# Editing a minibinder against a DinB-like protein

The target is a bacterial DinB-like domain-containing protein.

Target sequence: MTTSPDAVRAHLVRLLEWEDAHVSLEQAVAGLPADRRGARVAGFPHSPWELLEHIRIAQADILEYCTSPTYVHTRRWPEDYWPAAAAPPSDAAWADTLERCRADRRALQALATTVEDLGRPVPTGAPDHTYLRAFLLAADHAAYHVGQLVAVRRALGAWPT

Starting binder sequence: MDVKKLTREEIMAEMKAIVELHRRGEDNEATDALFNALFDEYNAKKIAQGLPPVSIYDVVQII

This is the structural model for those sequences.
């Protein structure tokens, strides 16, 4: 039996990489051929690379918001939250972006279990910008774009059956 | 628009209007530049009043 706070933290850790009801980020990108990573479909403005790198940038920014005592004005919105090109600059960049997503997710998960009070504001945040809000935001944002990533891959004919 | 002549409340309203344009796909380089000028001025006014600056997370829900 876990107490209510222990259960909340356990659910946050699980939510940040949730795969029960939908695929994880890792599963969403698995097996995508290199020549499809920069492809866009009609009616949707972003390639798989653009979505993956956007998830990385946003997650890294949220992690910085949670941890930096001097978080201000590091990115211009919206352009600094998206990569410049539709395709990854290399196969290594694709792999590196996924690895960085994993590392920052682990850092958010560690923070979710170690922060003294989930209800406390992040260091530079407004009073209602709690750690809990930041973790929910990171998970919500990633899940939203994972859904788009799967949809784009299906439309490209690049989603495994 | 001279963003320095706006109150903080007016600046926040203009930023949120630009976020709405972005949600509809109606944004462009001019609206992006205006958003960032508004954001900078909002924080300049807060700092001038001895208040801590806001982050993008005070204005935009989905990045």
């Amino acid at each position: 039996m876990t107490t209510s706070p222990d259960a909340v933290r356990a659910h946050l850790v699980r939510l940040l990489e949730w795969e029960d009801a939908h695929v994880s980020l890792e599963q969403a990108v698995a097996g995508l051929p290199a020549d499809r990573r920069g492809a866009r479909v009609a009616g949707f403005p972003h390639s798989p690379w653009e979505l993956l790198e956007h998830i990385r940038i946003a997650q890294a920014d949220i992690l910085e918001y949670c941890t930096s005592p001097t978080y201000v004005h590091t990115r211009r919105w919206p352009e600094d939250y998206w990569p410049a090109a539709a395709a990854p600059p290399s196969d290594a960049a694709w792999a590196d972006t996924l690895e960085r997503c994993r590392a920052d997710r682990r850092a958010l998960q560690a923070l979710a279990t170690t922060v003294e009070d989930l209800g406390r504001p992040v260091p530079t945040g407004a009073p209602d910008h709690t750690y809990l809000r930041a973790f929910l935001l990171a998970a919500d944002h990633a899940a939203y774009h994972v859904g788009q990533l799967v949809a784009v891959r299906r439309a490209l004919g690049a989603w495994p059956t | 628009m001279d963003v320095k002549k706006l109150t903080r409340e007016e600046i926040m309203a203009e930023m949120k209007a630009i976020v709405e344009l972005h949600r509809r796909g109606e944004d462009n380089e001019a609206t992006d530049a205006l958003f960032n000028a508004l954001f900078d001025e909002y924080n300049a006014k807060k700092i001038a009043q001895g208040l801590p600056p806001v982050s993008i997370y005070d204005v935009v829900q989905i990045i």

All structures and binding effects here are computed rather than measured.

## 1. F39A

Problem: Would the binder be predicted to bind better or worse after F39A?

Solution: Worse. In the binder's second helix, F39 rests against target H73. Alanine probably cannot reach that ring, and the variant finds no reliable placement on the target.

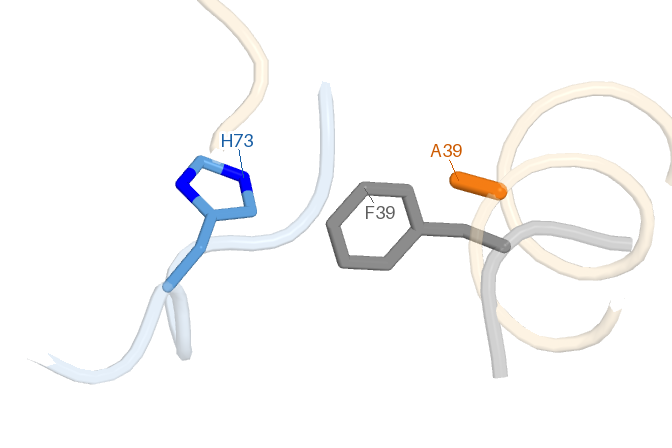
F39A beside target H73, with the old side chain gray, the new one orange and target residues blue. These views use one predicted model apiece and draw its polar contacts as dashes; only those that persist from model to model count as bonds in the text.

## 2. F35I

Problem: Does F35I help or hurt predicted binding?

Solution: It hurts. One turn earlier in the same helix, F35 lies against target W77. Isoleucine is also hydrophobic, but may lack the broad face needed to cover a tryptophan. Its contacts are unknown because the modelled complex is uncertain.

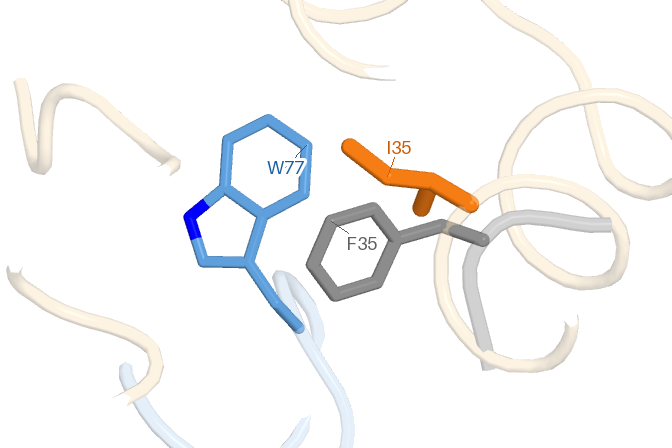
F35I beside target W77.

## 3. H22S

Problem: Does H22S compromise predicted binding relative to the running best?

Solution: Yes, it does. H22, in the binder's first helix, touches target W77 and P78. Serine leaves no dependable binding arrangement, perhaps because a small hydroxyl cannot replace a ring against these loop residues.

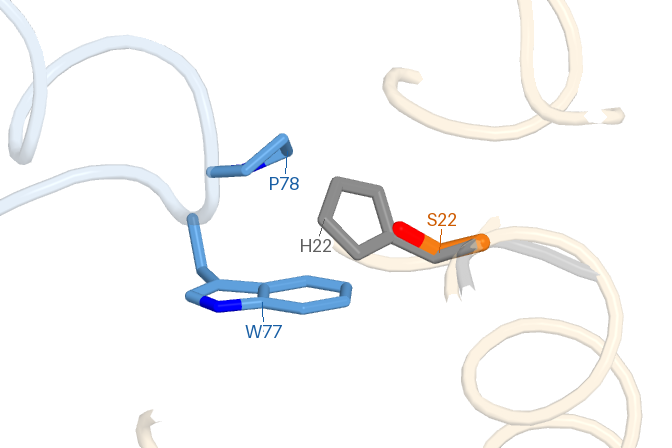
H22S laid onto the earlier design's pose, with target W77 and P78.

## 4. F39E, D58N and I63V

Problem: Can you tell me if F39E, D58N and I63V together compromise binding?

Solution: Yes, predicted binding suffers. Binder F39, D58 and I63 meet target H73, H129 and Y81, respectively. The edits swap a ring for a charge, neutralize an acid and shorten the last residue. The variant cannot be placed confidently, and no single edit can be blamed.

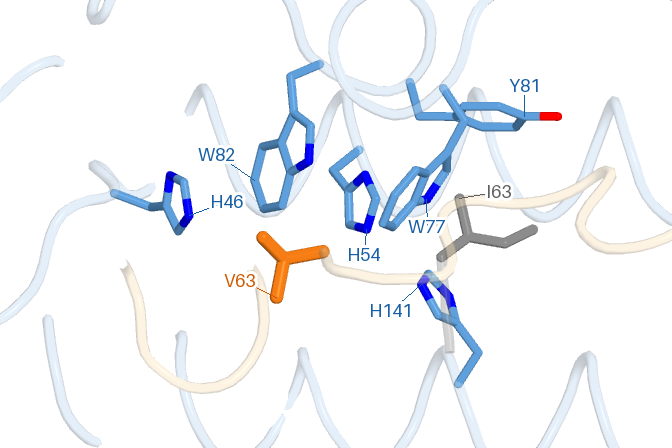
I63V laid onto the earlier design's pose, near target H54, W77 and Y81.

## 5. V60L

Problem: Which tag fits the V60L variant's predicted binding: better, worse or tie?

Solution: Worse. V60, in the binder's third helix, is another partner of target W77. Leucine is longer and branches farther from the backbone, a shape that may fit poorly here, though the model is too uncertain to show it.

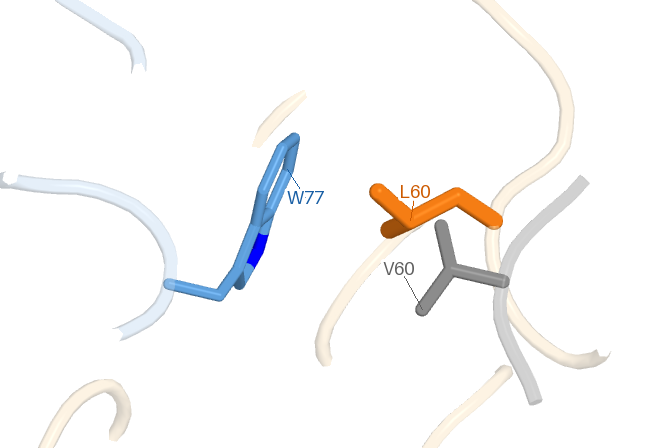
V60L beside target W77.

## 6. V60Y

Problem: Does V60Y favour binding or disfavour it?

Solution: The prediction disfavours it. Tyrosine could in principle stack on target W77, but no convincing complex emerges. Its ring may be too bulky for the space valine occupies. The starting design remains the running best.

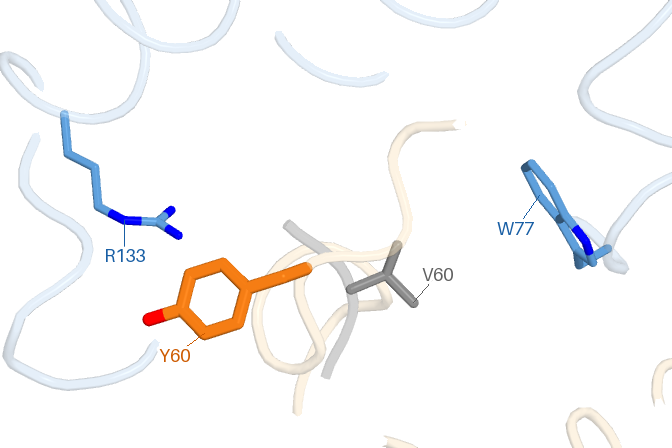
V60Y with target W77 and R133.

## 7. Y57L, V59I and V60I

Problem: Would binding be expected to get better or worse after Y57L, V59I and V60I?

Solution: Better, and all three third-helix edits carry forward. Binder L57 retains tyrosine's packing against target D61, I62 and Y65 and its backbone hydrogen bond to R133, while losing the hydrogen bond to D61 and the contact with L137. Binder I60 still touches target W77, and I59 has no consistent partner.

Nearby, binder S55 reaches target H73, binder I56 reaches target Y81, and binder D58 gains a hydrogen bond to target Y65. The helix may seat more snugly, but the credit belongs to the set.

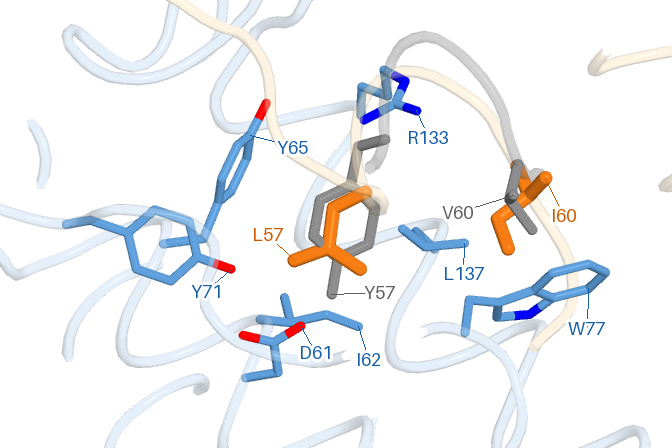
Y57L and V60I among target D61, I62, Y65, W77, R133 and L137.

## 8. D32V

Problem: Does D32V help or hurt in the model?

Solution: It hurts. In the binder's second helix, both aspartate and valine lie against target P78, so the contacts do not explain the loss. Removing an acid near target E79 might seem attractive, but valine's poor helix-forming tendency could outweigh any relief.

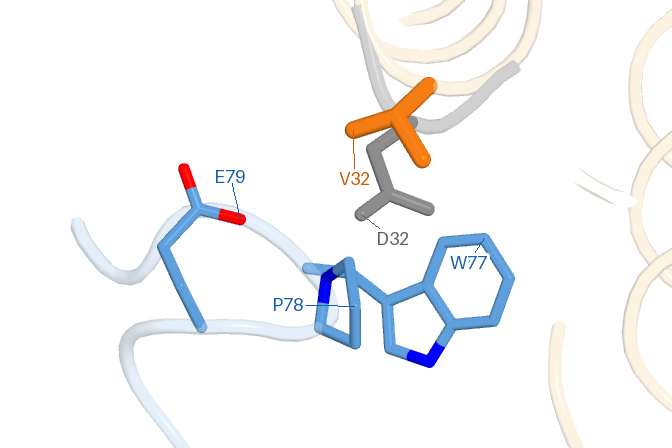
D32V near target W77, P78 and E79.

## 9. L57R

Problem: Does L57R compromise binding relative to the running best?

Solution: Yes, and the predicted loss is large. Binder L57 nestles against target D61, I62 and Y65. Arginine might have paired with D61, yet the variant has no trustworthy docking position. Crowding a long, charged side chain against I62 and Y65 is probably costly.

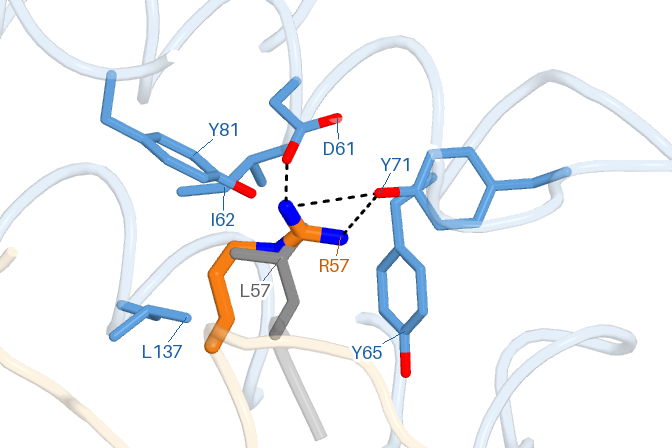
L57R among target D61, I62, Y65 and L137.

## 10. D32E, D58E and I63Y

Problem: Can you tell whether D32E, D58E and I63Y together compromise binding?

Solution: They do, severely, in the prediction. Binder D32 touches target P78, and binder I63 touches target Y81. Binder D58 hydrogen-bonds to target Y65, H129 and the backbone of A126. Lengthening that acid could disrupt its network, but all three side chains grow and the resulting complex is unreliable, so the cause stays open.

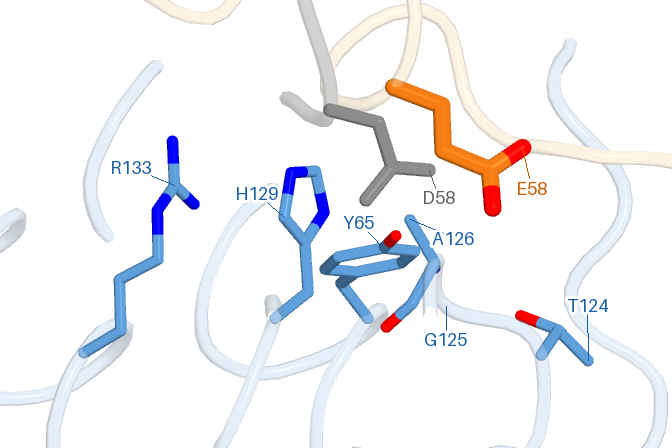
D58E near target Y65, G125, A126 and H129.

## 11. N43S

Problem: How would you tag the N43S variant: better, worse or tie?

Solution: Better, by a wide predicted margin, so N43S joins the running best. Neither asparagine nor serine at this second-helix position keeps steady contact with the target. Instead, the binder shifts. Its H22, N36 and P52 gain packing against target W82, W77 and A126, respectively, while its S55, I56 and L57 lose packing against target H73, W77 and D61.

The effect appears indirect, perhaps because the smaller side chain changes how the binder's own segments sit together.

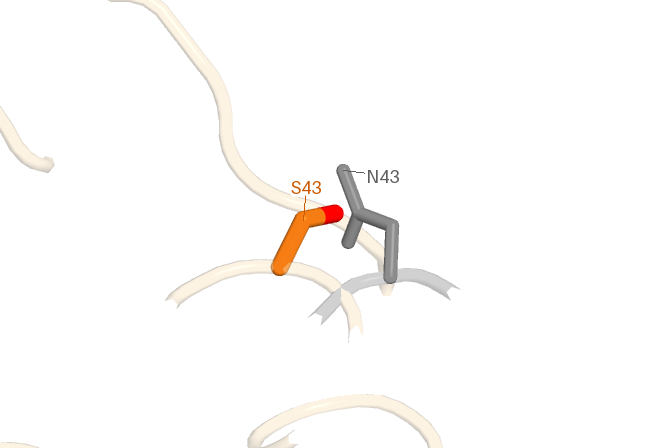
N43S, with no target residue close enough to be drawn.

## 12. N36W

Problem: Is N36W expected to favour binding or disfavour it?

Solution: It strongly disfavours it. From the second helix, binder N36 fits against target R76 and W77 and hydrogen-bonds to the W77 backbone. Tryptophan probably crowds this loop and cannot reproduce the amide's geometry. The model no longer settles on a complex.

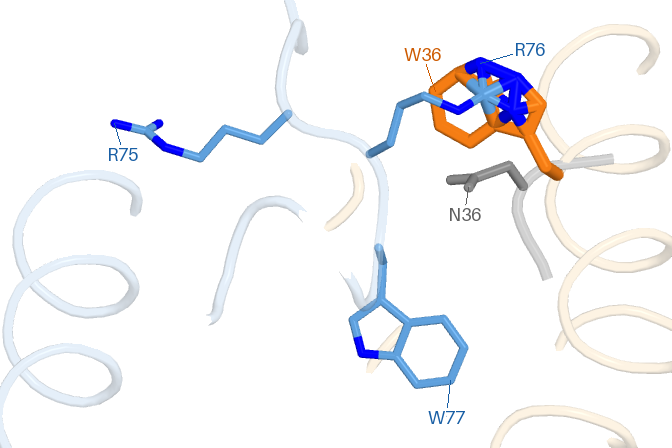
N36W beside target R75, R76 and W77.

## 13. I56W

Problem: Would the modelled binding be better or worse after I56W?

Solution: Worse. Binder I56, in the third helix, contacts target D61, I62, Y65 and Y81, with a backbone hydrogen bond to Y71. Tryptophan keeps D61 and Y81 and reaches target H54, I57, A58, H73 and R75, but gives up the rest.

Binder D32 gains target W77, while binder I60 loses target I62 and binder I63 loses target H54. The large ring seems to win its contacts by unseating its neighbours.

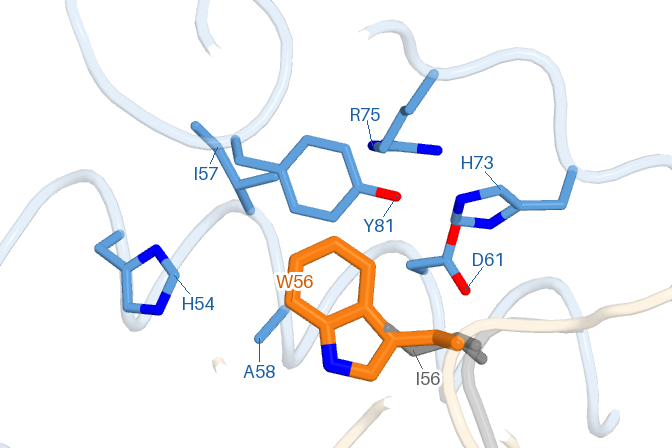
I56W among target H54, I57, A58, D61, H73, R75 and Y81.

## 14. F39M

Problem: Does F39M help or hurt predicted binding?

Solution: It helps, and is carried forward. Methionine preserves the contact with target H73, and the binder's loop residue V54 now touches H73 too. Taken with F39A, this suggests that the position needs hydrophobic reach, and that a flexible chain accommodates the histidine better than a rigid ring.

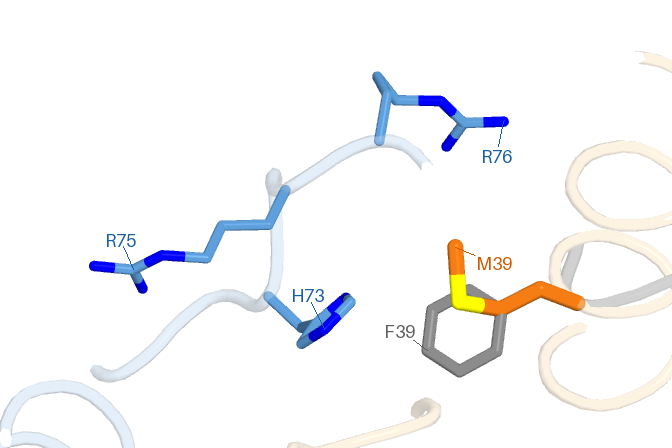
F39M near target H73, R75 and R76.

## 15. H22L, P52Y and I60K

Problem: Do H22L, P52Y and I60K compromise binding relative to the running best?

Solution: Yes, the computed loss is large, and the binder's placement becomes doubtful. Binder H22 now hydrogen-bonds to target H46 and W82, which leucine's side chain cannot do. P52Y replaces a rigid loop residue touching target A126. I60K puts a charge where isoleucine now meets target I62, L137 and H141. Any of these could contribute.

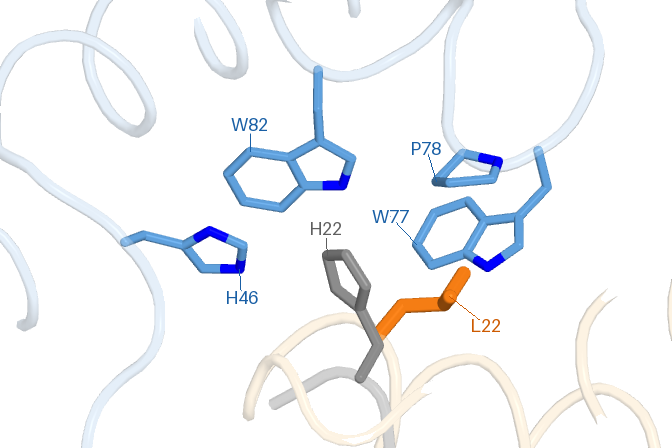
H22L laid onto the earlier design's pose, with target H46, W77, P78 and W82.

## 16. I60V

Problem: Can you tell me if I60V compromises binding?

Solution: No, predicted binding is about the same, and the running best keeps I60. Valine retains target L137 and H141 and loses I62, apparently at little cost. Both residues branch next to the backbone, which may be the shape this position prefers.

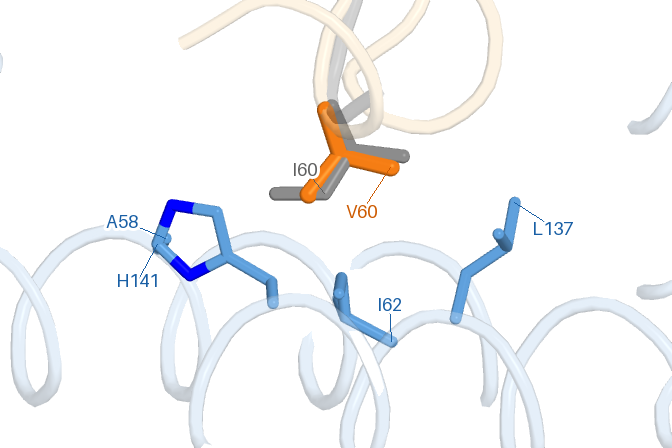
I60V among target A58, I62, L137 and H141.

## What this target wants

The best design comes from round 14 and carries F39M, N43S, Y57L, V59I and V60I. It is predicted to bind far better than the starting design, with a confidently modelled interface.

Final binder sequence: MDVKKLTREEIMAEMKAIVELHRRGEDNEATDALFNALMDEYSAKKIAQGLPPVSILDIIQII

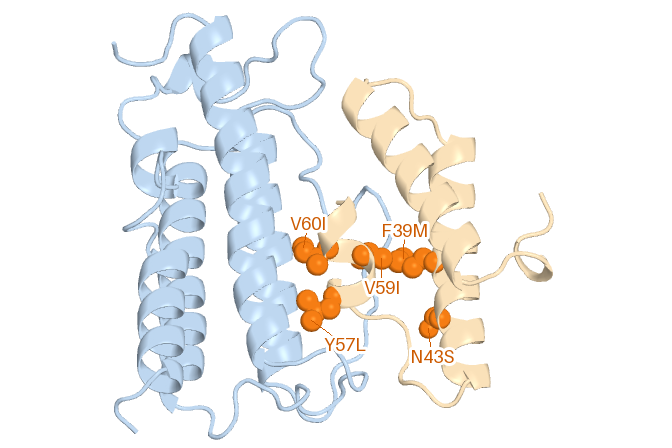
The whole final complex, with the target pale blue, the binder pale orange and side chains that differ from the start as orange spheres.

The predictions favour surrounding target W77 with binder V19, H22, F35, N36 and I63. Binder position 22 appears to need a ring that can hydrogen-bond, 35 an aromatic face and 36 a compact amide. Alongside, binder M39 offers a flexible hydrophobic chain to target H73, D40 forms a salt bridge with target R76, and D32 is preferred over valine beside target P78.

On the binder's third helix, the models favour medium-sized aliphatic residues: I56 against target I62, Y65 and Y81, L57 against target Y65 and L137, and isoleucine or valine at 60 against target L137 and H141. Away from the interface, serine at binder position 43 gives a large predicted gain over asparagine.

The predictions argue against very small residues at binder positions 22 and 39, tryptophan at 36 or 56, arginine at 57, and leucine or tyrosine at 60. They reward a close fit over added bulk.